Reading a nanobody interface on a DksA-type target, one change at a time

Target, the DksA C4-type domain-containing protein from the unclassified Parcubacteria group (possibly one domain of it): MELSIVTEILGLLQRGQVEQALGHVSMAVSGLALAGPTRHEIAATARGRCQLGSFGTCDDCGKSISTSRLAKTNLAARFCTLCSKQK
Starting binder, a nanobody of 121 residues: QVQLVESGGGLVQAGDSLRLSCAASGLTAKDYLMGWFRQAPGREREFVASISWSGVTIYGTDSVKGRFAISRDNAKNTMYLQMNSLKPEDTAVYYCAALNVDIGVNSPDYWGQGTQVTVSS

Numbering is sequential along each chain as shown, so the nanobody positions do not follow an antibody numbering scheme. Proteins of the DksA family are best known as bacterial regulators that act on RNA polymerase. All structures and binding outcomes below are computed; none has been measured.

The site is mostly helical. At one end lie target residues Glu2, Ser4, Ile5 and Glu8, an acidic patch with one greasy side chain. In the middle, Gln20, Gly23, His24 and Met27 offer polar groups beside a nonpolar methionine. Beyond them come Ser30 and Gly31, then a basic stretch with Arg39, His40, Ala43 and Arg47.

The starting nanobody covers this surface with all three loops and part of its framework. Leu33 in CDR1 lies against target Gly23, His24 and Met27. In CDR2, Ser50 hydrogen-bonds to His24, Ser52 and Ser54 to Gln20, and Ile58 meets Glu8 and His24. Framework Lys65 forms a salt bridge with Glu8. In CDR3, Asn106 hydrogen-bonds to His40 and Arg47. Two spots look less comfortable: binder Arg45 sits near target Arg39, and binder Asp62 near target Glu2, each a pairing of like charges. This design is the first baseline.

Engagement of the target by the Ser54Arg/Ile58Asn/Gly104Thr variant is predicted to wane severely. In the baseline, Ser54 hydrogen-bonds to target Gln20, Ile58 touches Glu8 and His24, and the backbone of Gly104 hydrogen-bonds to Arg47. The model finds no dependable placement for the variant, so its new contacts cannot be read. Swapping greasy Ile58 for polar asparagine may contribute, but the three changes are not separated. The baseline stays as it is.

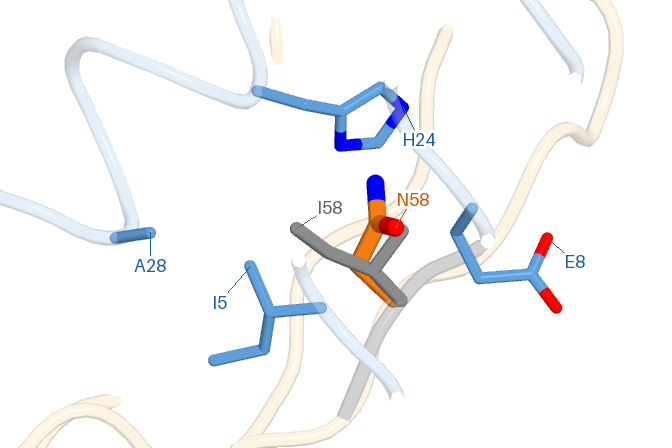
Close-up of Ile58Asn, old side chain gray and new one orange, with target Ile5, Glu8, His24 and Ala28 in blue, the variant laid onto the earlier design's pose. Dashes in these pictures mark polar contacts in a single prediction; the text counts only contacts that most of the models share.

With Ile51Phe in CDR2, the hold of the binder on the target is predicted to loosen. Ile51 makes only a slight contact with target His24, and Phe51 makes no steady one. The neighbors shift: Ser50 loses its hydrogen bond to His24 and its contact with Met27, while Ser52 gives up its hydrogen bond to Gln20 and rests on Glu8. Trp53 now touches Gln20, and Ser54 hydrogen-bonds to Glu8. The bulkier aromatic ring probably disturbs the serines around it. The change is not carried forward.

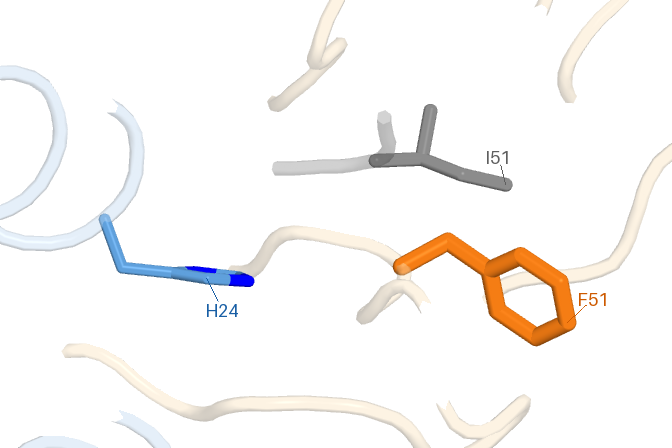
Close-up of Ile51Phe with target His24.

Provided Val56Tyr/Ile58Asn/Asn106Ser is present, the binder's hold on the target is predicted to loosen drastically. Val56 lies against target Leu12 and Gln20, and its backbone hydrogen-bonds to His24. Ile58 covers Glu8 and His24, while Asn106 reaches His40, Ala43, Ala44 and Arg47. No reliable pose emerges for the variant. One possible factor is the loss of nonpolar surface at position 58, but Ile58Asn again arrives in company, so its own share stays unknown. The baseline is kept.

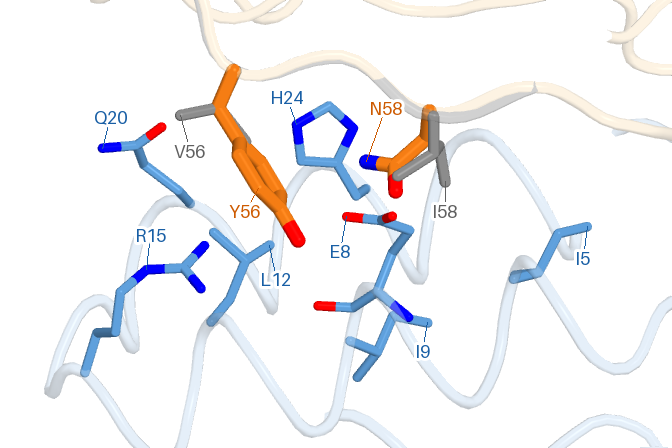
Close-up of Val56Tyr and Ile58Asn with target Ile5, Glu8, Ile9, Leu12, Arg15, Gln20 and His24, the variant laid onto the earlier design's pose.

The Trp53Thr form of the binder is predicted to grip the target more tightly. Neither the old tryptophan nor the new threonine, in CDR2, has a steady contact with the target. Elsewhere, Ser52 loses its contact with target Gln20 and Leu99 loses its contact with Ser26, so the contacts do not explain the gain. What can be said is that a large aromatic side chain is not needed here. Thr53 is carried forward into the new baseline.

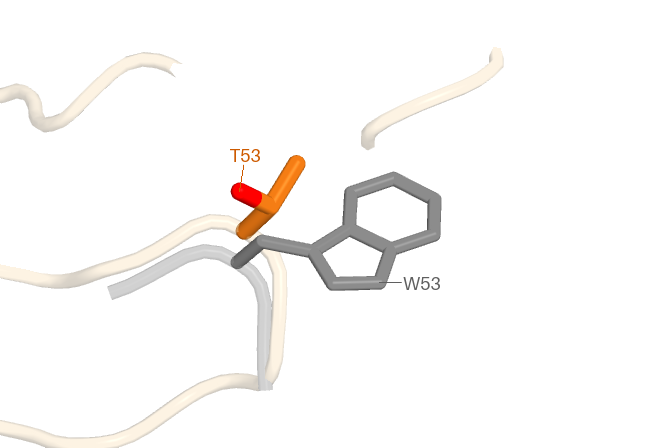
Close-up of Trp53Thr, with no target residue close enough to be drawn.

Affinity of the binder for the target following Ile58Leu/Leu99Asn, with the baseline as reference, is predicted to decrease greatly. Leu58 keeps the contacts of Ile58 with target Ile5, Glu8 and His24. In CDR3, Leu99 rests on Met27, whereas Asn99 only grazes Gly23, Ser26 and Met27. The salt bridge between binder Lys65 and target Glu8 disappears, and binder Asp102 comes near target Glu19, which is also negative. Putting a polar side chain beside Met27 may be part of the problem, though the pair is not separated. The baseline is unchanged.

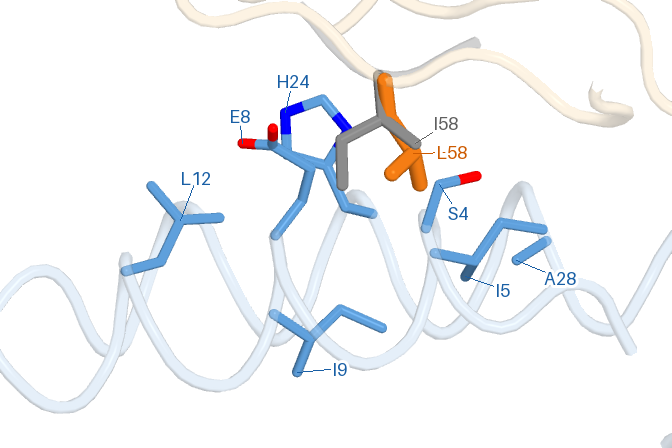
Close-up of Ile58Leu with target Ser4, Ile5, Glu8, Ile9, Leu12, His24 and Ala28.

In the Asn106Arg variant, the interaction with the target is predicted to be weakened. This CDR3 position faces the basic end of the site. Asn106 hydrogen-bonds to target His40 and Arg47. Arg106 still lies against His40, Ala43 and Ala44 but makes neither hydrogen bond. The likely reason is charge: another positive group is a poor match for a surface that already holds Arg47. Asn106 remains in the baseline.

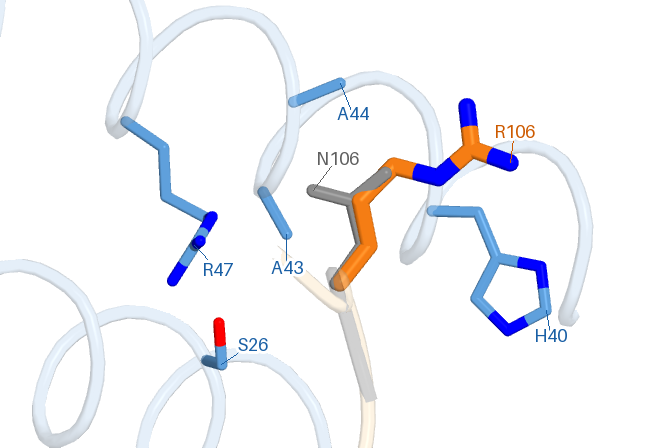
Close-up of Asn106Arg with target Ser26, His40, Ala43, Ala44 and Arg47.

Engagement of the target by the Asn106Phe variant is predicted to intensify. Phe106 also gives up the hydrogen bonds to target His40 and Arg47, yet it lies against His40, Ala43, Ala44 and Arg47. The backbones of Tyr59 and Gly60 gain hydrogen bonds to Glu8 and Ser4, while Asp62 loses its own to Ser4 and the backbone of Val105 loses one to Arg47. Leu99 moves from Met27 to Ser26. An uncharged, broad ring may repay the lost hydrogen bonds through nonpolar contact. Phe106 joins Thr53 in the baseline.

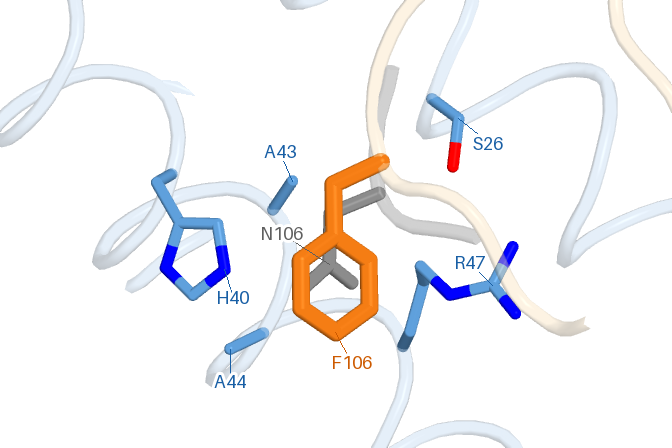
Close-up of Asn106Phe with target Ser26, His40, Ala43, Ala44 and Arg47.

With Ser54Ile/Pro108His, the hold of the binder on the target is predicted to tighten. Ile54 replaces the hydrogen bond of Ser54 to target Gln20 with nonpolar contact on the same residue. Pro108 touches Ser30, while His108 has no steady contact. Around them, Ile58 reaches Leu12, and Ala97 and Leu99 both reach Met27. Phe37 leaves Ser30, Glu44 leaves Ala33 and Phe47 leaves Met27. The added nonpolar contacts around Met27 may help, but the gain belongs to the pair and cannot be assigned to either change. Both are carried forward.

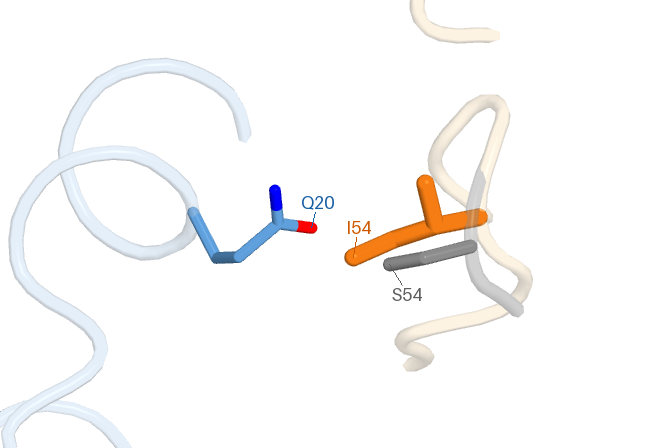
Close-up of Ser54Ile with target Gln20.

Provided Ser50Ala/Ile51Val/Val56Arg is present, the binder's hold on the target is predicted to loosen severely. All three positions are in CDR2. In the baseline, Ser50 hydrogen-bonds to target His24 and touches Met27, Ile51 brushes His24, and Val56 meets Gln20 while its backbone bonds to His24. The variant has no pose that can be trusted. Alanine lacks the hydroxyl needed for the side-chain hydrogen bond at position 50, which may matter, but the other two changes could be equally to blame. The baseline stands.

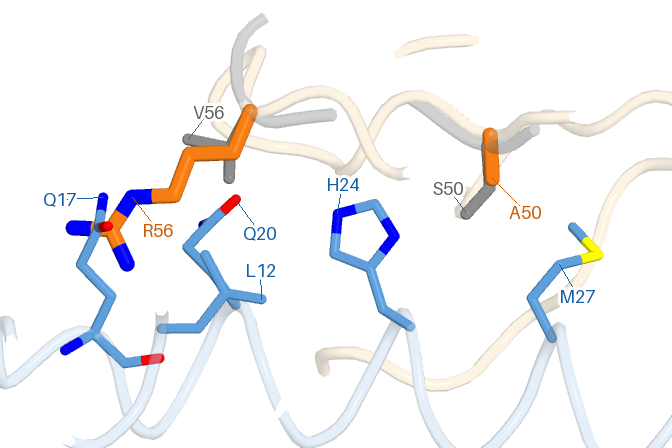
Close-up of Val56Arg and Ser50Ala with target Leu12, Gln17, Gln20, His24 and Met27, the variant laid onto the earlier design's pose.

The Leu33Pro/Ile103Arg/Phe106Tyr form of the binder is predicted to grip the target far less tightly. Leu33 covers target Gly23, His24 and Met27, and Ile103 has no steady contact. Phe106 now spans Ser26, Val29, Ser30, Arg39, His40 and Ala43. The model cannot place the variant with any assurance, and nothing in the contacts shows which of the three changes is responsible. None is kept.

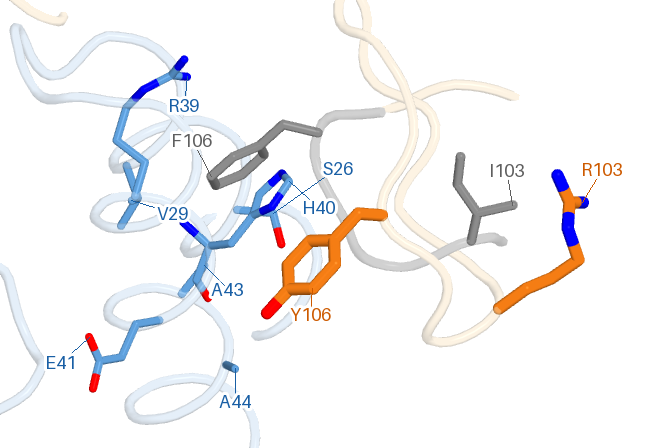
Close-up of Phe106Tyr and Ile103Arg with target Ser26, Val29, Arg39, His40, Glu41, Ala43 and Ala44, the variant laid onto the earlier design's pose.

Affinity of the binder for the target following Met34Leu/Ser52Leu, with the baseline as reference, is predicted to decrease greatly. Met34 in CDR1 has only a light contact with target Met27, while Ser52 in CDR2 hydrogen-bonds to Gln20. The variant's position on the target is left unresolved. Leucine cannot make a side-chain hydrogen bond to Gln20, a plausible part of the loss, but this pair does not isolate Ser52Leu. The baseline is kept.

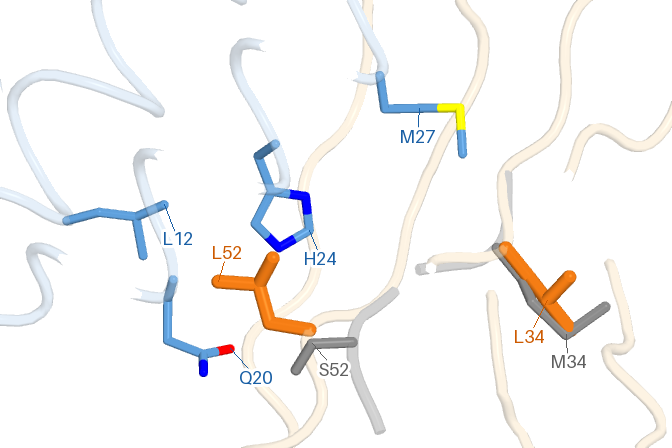
Close-up of Ser52Leu and Met34Leu with target Leu12, Gln20, His24 and Met27, the variant laid onto the earlier design's pose.

In the Leu33Ile/Ile54Asp/Phe106Leu variant, the interaction with the target is predicted to be strengthened. Ile33 keeps the contacts of Leu33 with target Gly23, His24 and Met27. Leu106 likewise keeps those of Phe106 with Ser26, Val29, Ser30, Arg39, His40 and Ala43. Asp54 still touches Gln20 and adds a hydrogen bond to it, while Ser52 trades its own hydrogen bond to Gln20 for simple contact. A polar side chain facing Gln20 is a reasonable source of benefit, but the three changes are not separated. All three enter the baseline, alongside Thr53 and His108.

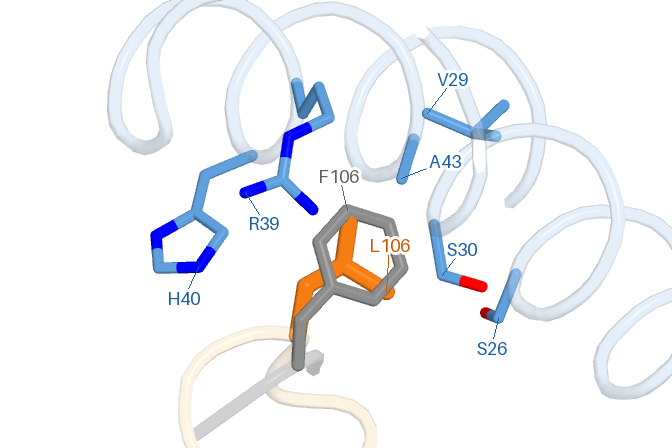
Close-up of Phe106Leu with target Ser26, Val29, Ser30, Arg39, His40 and Ala43.

Engagement of the target by the Ile33His variant is predicted to persist essentially unchanged. His33 meets target Gly23, His24 and Met27 as Ile33 does, and it adds a hydrogen bond to His24. Phe47 also gains contact with Ala28. The extra polar contact may be offset by the loss of greasy surface beside Met27. With no clear advantage, the baseline retains Ile33.

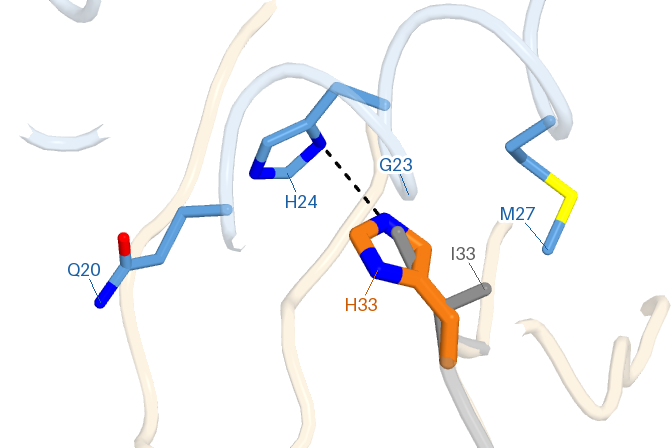
Close-up of Ile33His with target Gln20, Gly23, His24 and Met27.

With Leu106Asn, the hold of the binder on the target is predicted to be about the same. This is surprising, because Leu106 touches six target residues, from Ser26 to Ala43, and Asn106 has no steady contact at all. Arg45 also loses its contact with Gly31. The contacts do not explain why so little changes. They do warn that a wide contact area at position 106 need not mean a large predicted contribution. Leu106 stays in the baseline.

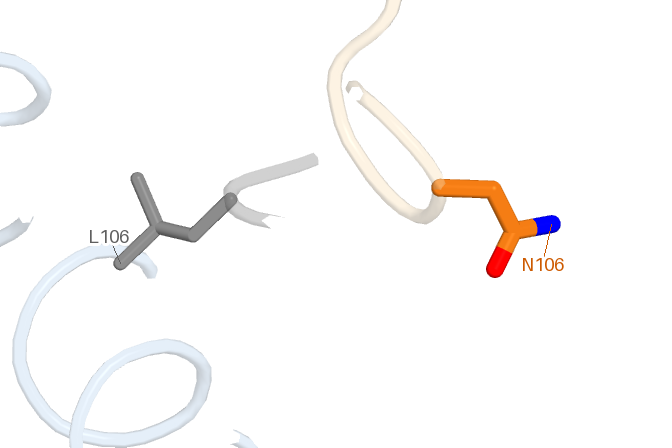
Close-up of Leu106Asn, the old binder laid onto the new pose, with no target residue close enough to be drawn.

Provided Thr57Ser/Tyr59Phe is present, the binder's hold on the target is predicted to loosen drastically. Thr57 lightly touches target Glu8 and His24, and the backbone of Tyr59 hydrogen-bonds to Glu8. Both changes are small, and a phenylalanine still has a backbone able to form such a bond, so the baseline contacts do not explain the size of the loss. The variant's pose is too uncertain to help. Thr57 and Tyr59 are retained.

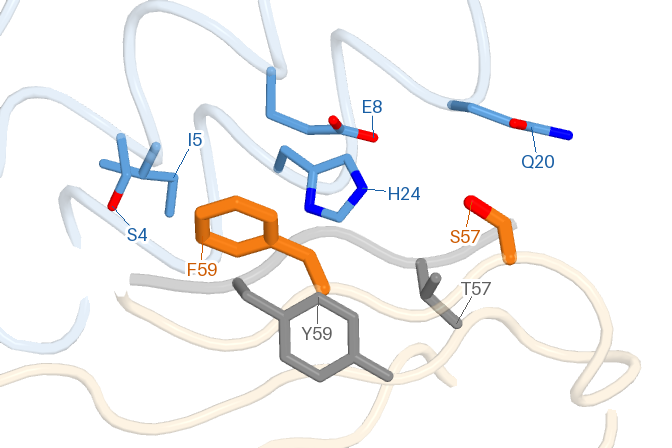
Close-up of Tyr59Phe and Thr57Ser with target Ser4, Ile5, Glu8, Gln20 and His24.

The Ser50Tyr form of the binder is predicted to grip the target far less tightly. Ser50 hydrogen-bonds to target His24 and rests on Met27, near the middle of the interface. No dependable arrangement is found with tyrosine. Size is the likely difficulty: tyrosine also carries a hydroxyl, but it is much larger than serine in a spot already in close contact with the target. Because this is a single change, the predicted loss belongs to it alone. Ser50 stays.

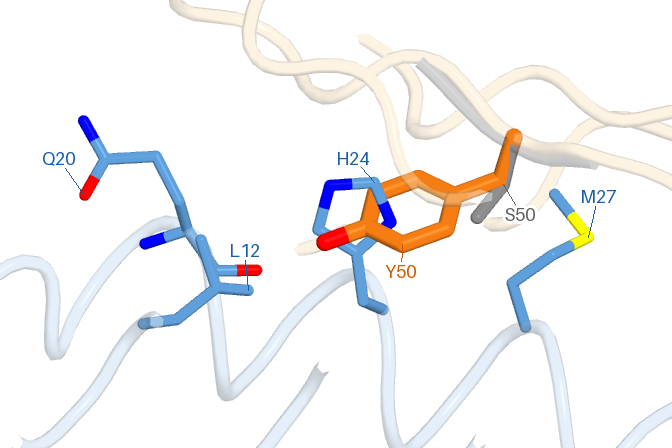
Close-up of Ser50Tyr with target Leu12, Gln20, His24 and Met27, the variant laid onto the earlier design's pose.

Affinity of the binder for the target following Gly35Lys/Leu99Phe/Leu106Phe, with the baseline as reference, is predicted to decrease greatly. Gly35 in CDR1 just reaches target Met27, Leu99 lies against Ser26 and Met27, and Leu106 covers the stretch from Ser26 to Ala43. The variant yields no trustworthy pose. A long, charged lysine near Met27 is a plausible source of trouble, but the changes are not isolated. The baseline is unchanged.

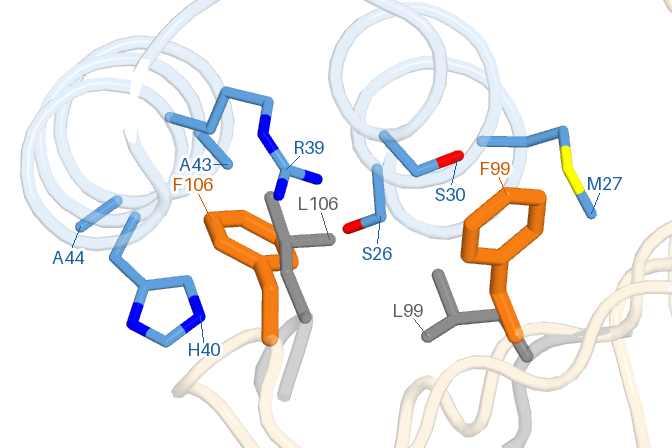
Close-up of Leu106Phe and Leu99Phe with target Ser26, Met27, Ser30, Arg39, His40, Ala43 and Ala44, the variant laid onto the earlier design's pose.

In the Ser52Leu variant, the interaction with the target is predicted to be severely weakened. Ser52 lies against target Gln20, and the model offers no firm placement once leucine replaces it. A larger, nonpolar side chain probably suits this polar neighbor poorly. Here the change stands alone, so the loss is its own, which makes it a likely contributor to the earlier failure alongside Met34Leu. Ser52 is kept.

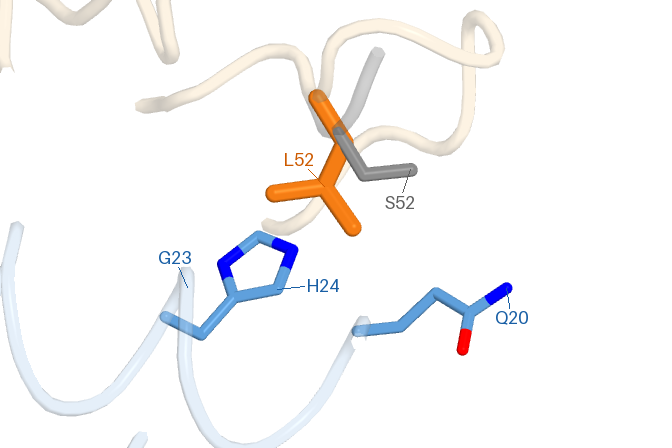
Close-up of Ser52Leu with target Gln20, Gly23 and His24.

The overall best is therefore the baseline set by Leu33Ile/Ile54Asp/Phe106Leu. Relative to the starting nanobody it carries Leu33Ile, Trp53Thr, Ser54Asp, Asn106Leu and Pro108His, and its predicted binding is far stronger.

Best design: QVQLVESGGGLVQAGDSLRLSCAASGLTAKDYIMGWFRQAPGREREFVASISTDGVTIYGTDSVKGRFAISRDNAKNTMYLQMNSLKPEDTAVYYCAALNVDIGVLSHDYWGQGTQVTVSS

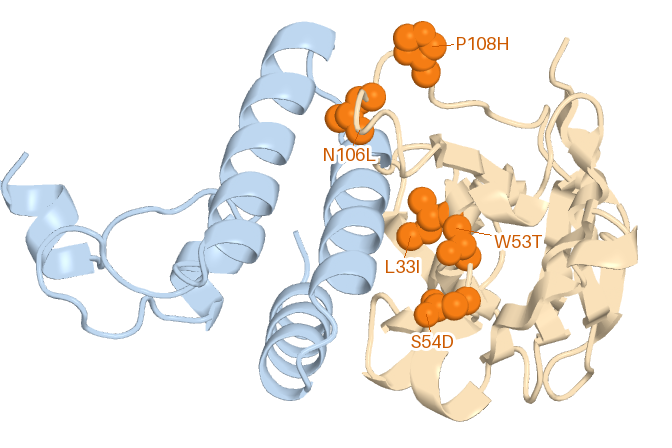
The whole final complex, target pale blue and binder pale orange, with side chains that differ from the start shown as orange spheres.

The predictions favor a binder that keeps its CDR2 closely matched to the middle of this target. Position 50 calls for a small side chain that can hydrogen-bond to His24: serine does this, tyrosine alone is predicted to be very harmful, and alanine fails in a combination. Position 52 calls for a small polar residue beside Gln20, since leucine fails both alone and in a pair. Position 51 does not welcome phenylalanine. Position 54 also faces Gln20, where aspartate and isoleucine each appear in improved combinations, so its preference is less certain.

Around these, nonpolar side chains seem to suit position 33 against Gly23, His24 and Met27, though histidine does about as well. Ile58, beside Glu8, Leu12 and His24, and Leu99, beside Ser26 and Met27, are best left alone, although their replacements were only tried in combinations. The same caution covers Val56, Thr57 and Tyr59. Lys65 offers a sensible positive partner for Glu8.

Toward the basic end, position 106 should avoid added positive charge, as arginine is predicted to weaken binding near Arg47. Phenylalanine improves on asparagine in one background, yet asparagine matches leucine in a later one, so bulk there is an option rather than a rule. Position 53 gains from losing its tryptophan, for reasons the contacts do not show. The broadest lesson is to protect the small polar residues facing Gln20 and His24, and to test changes singly wherever a combination leaves the cause in doubt.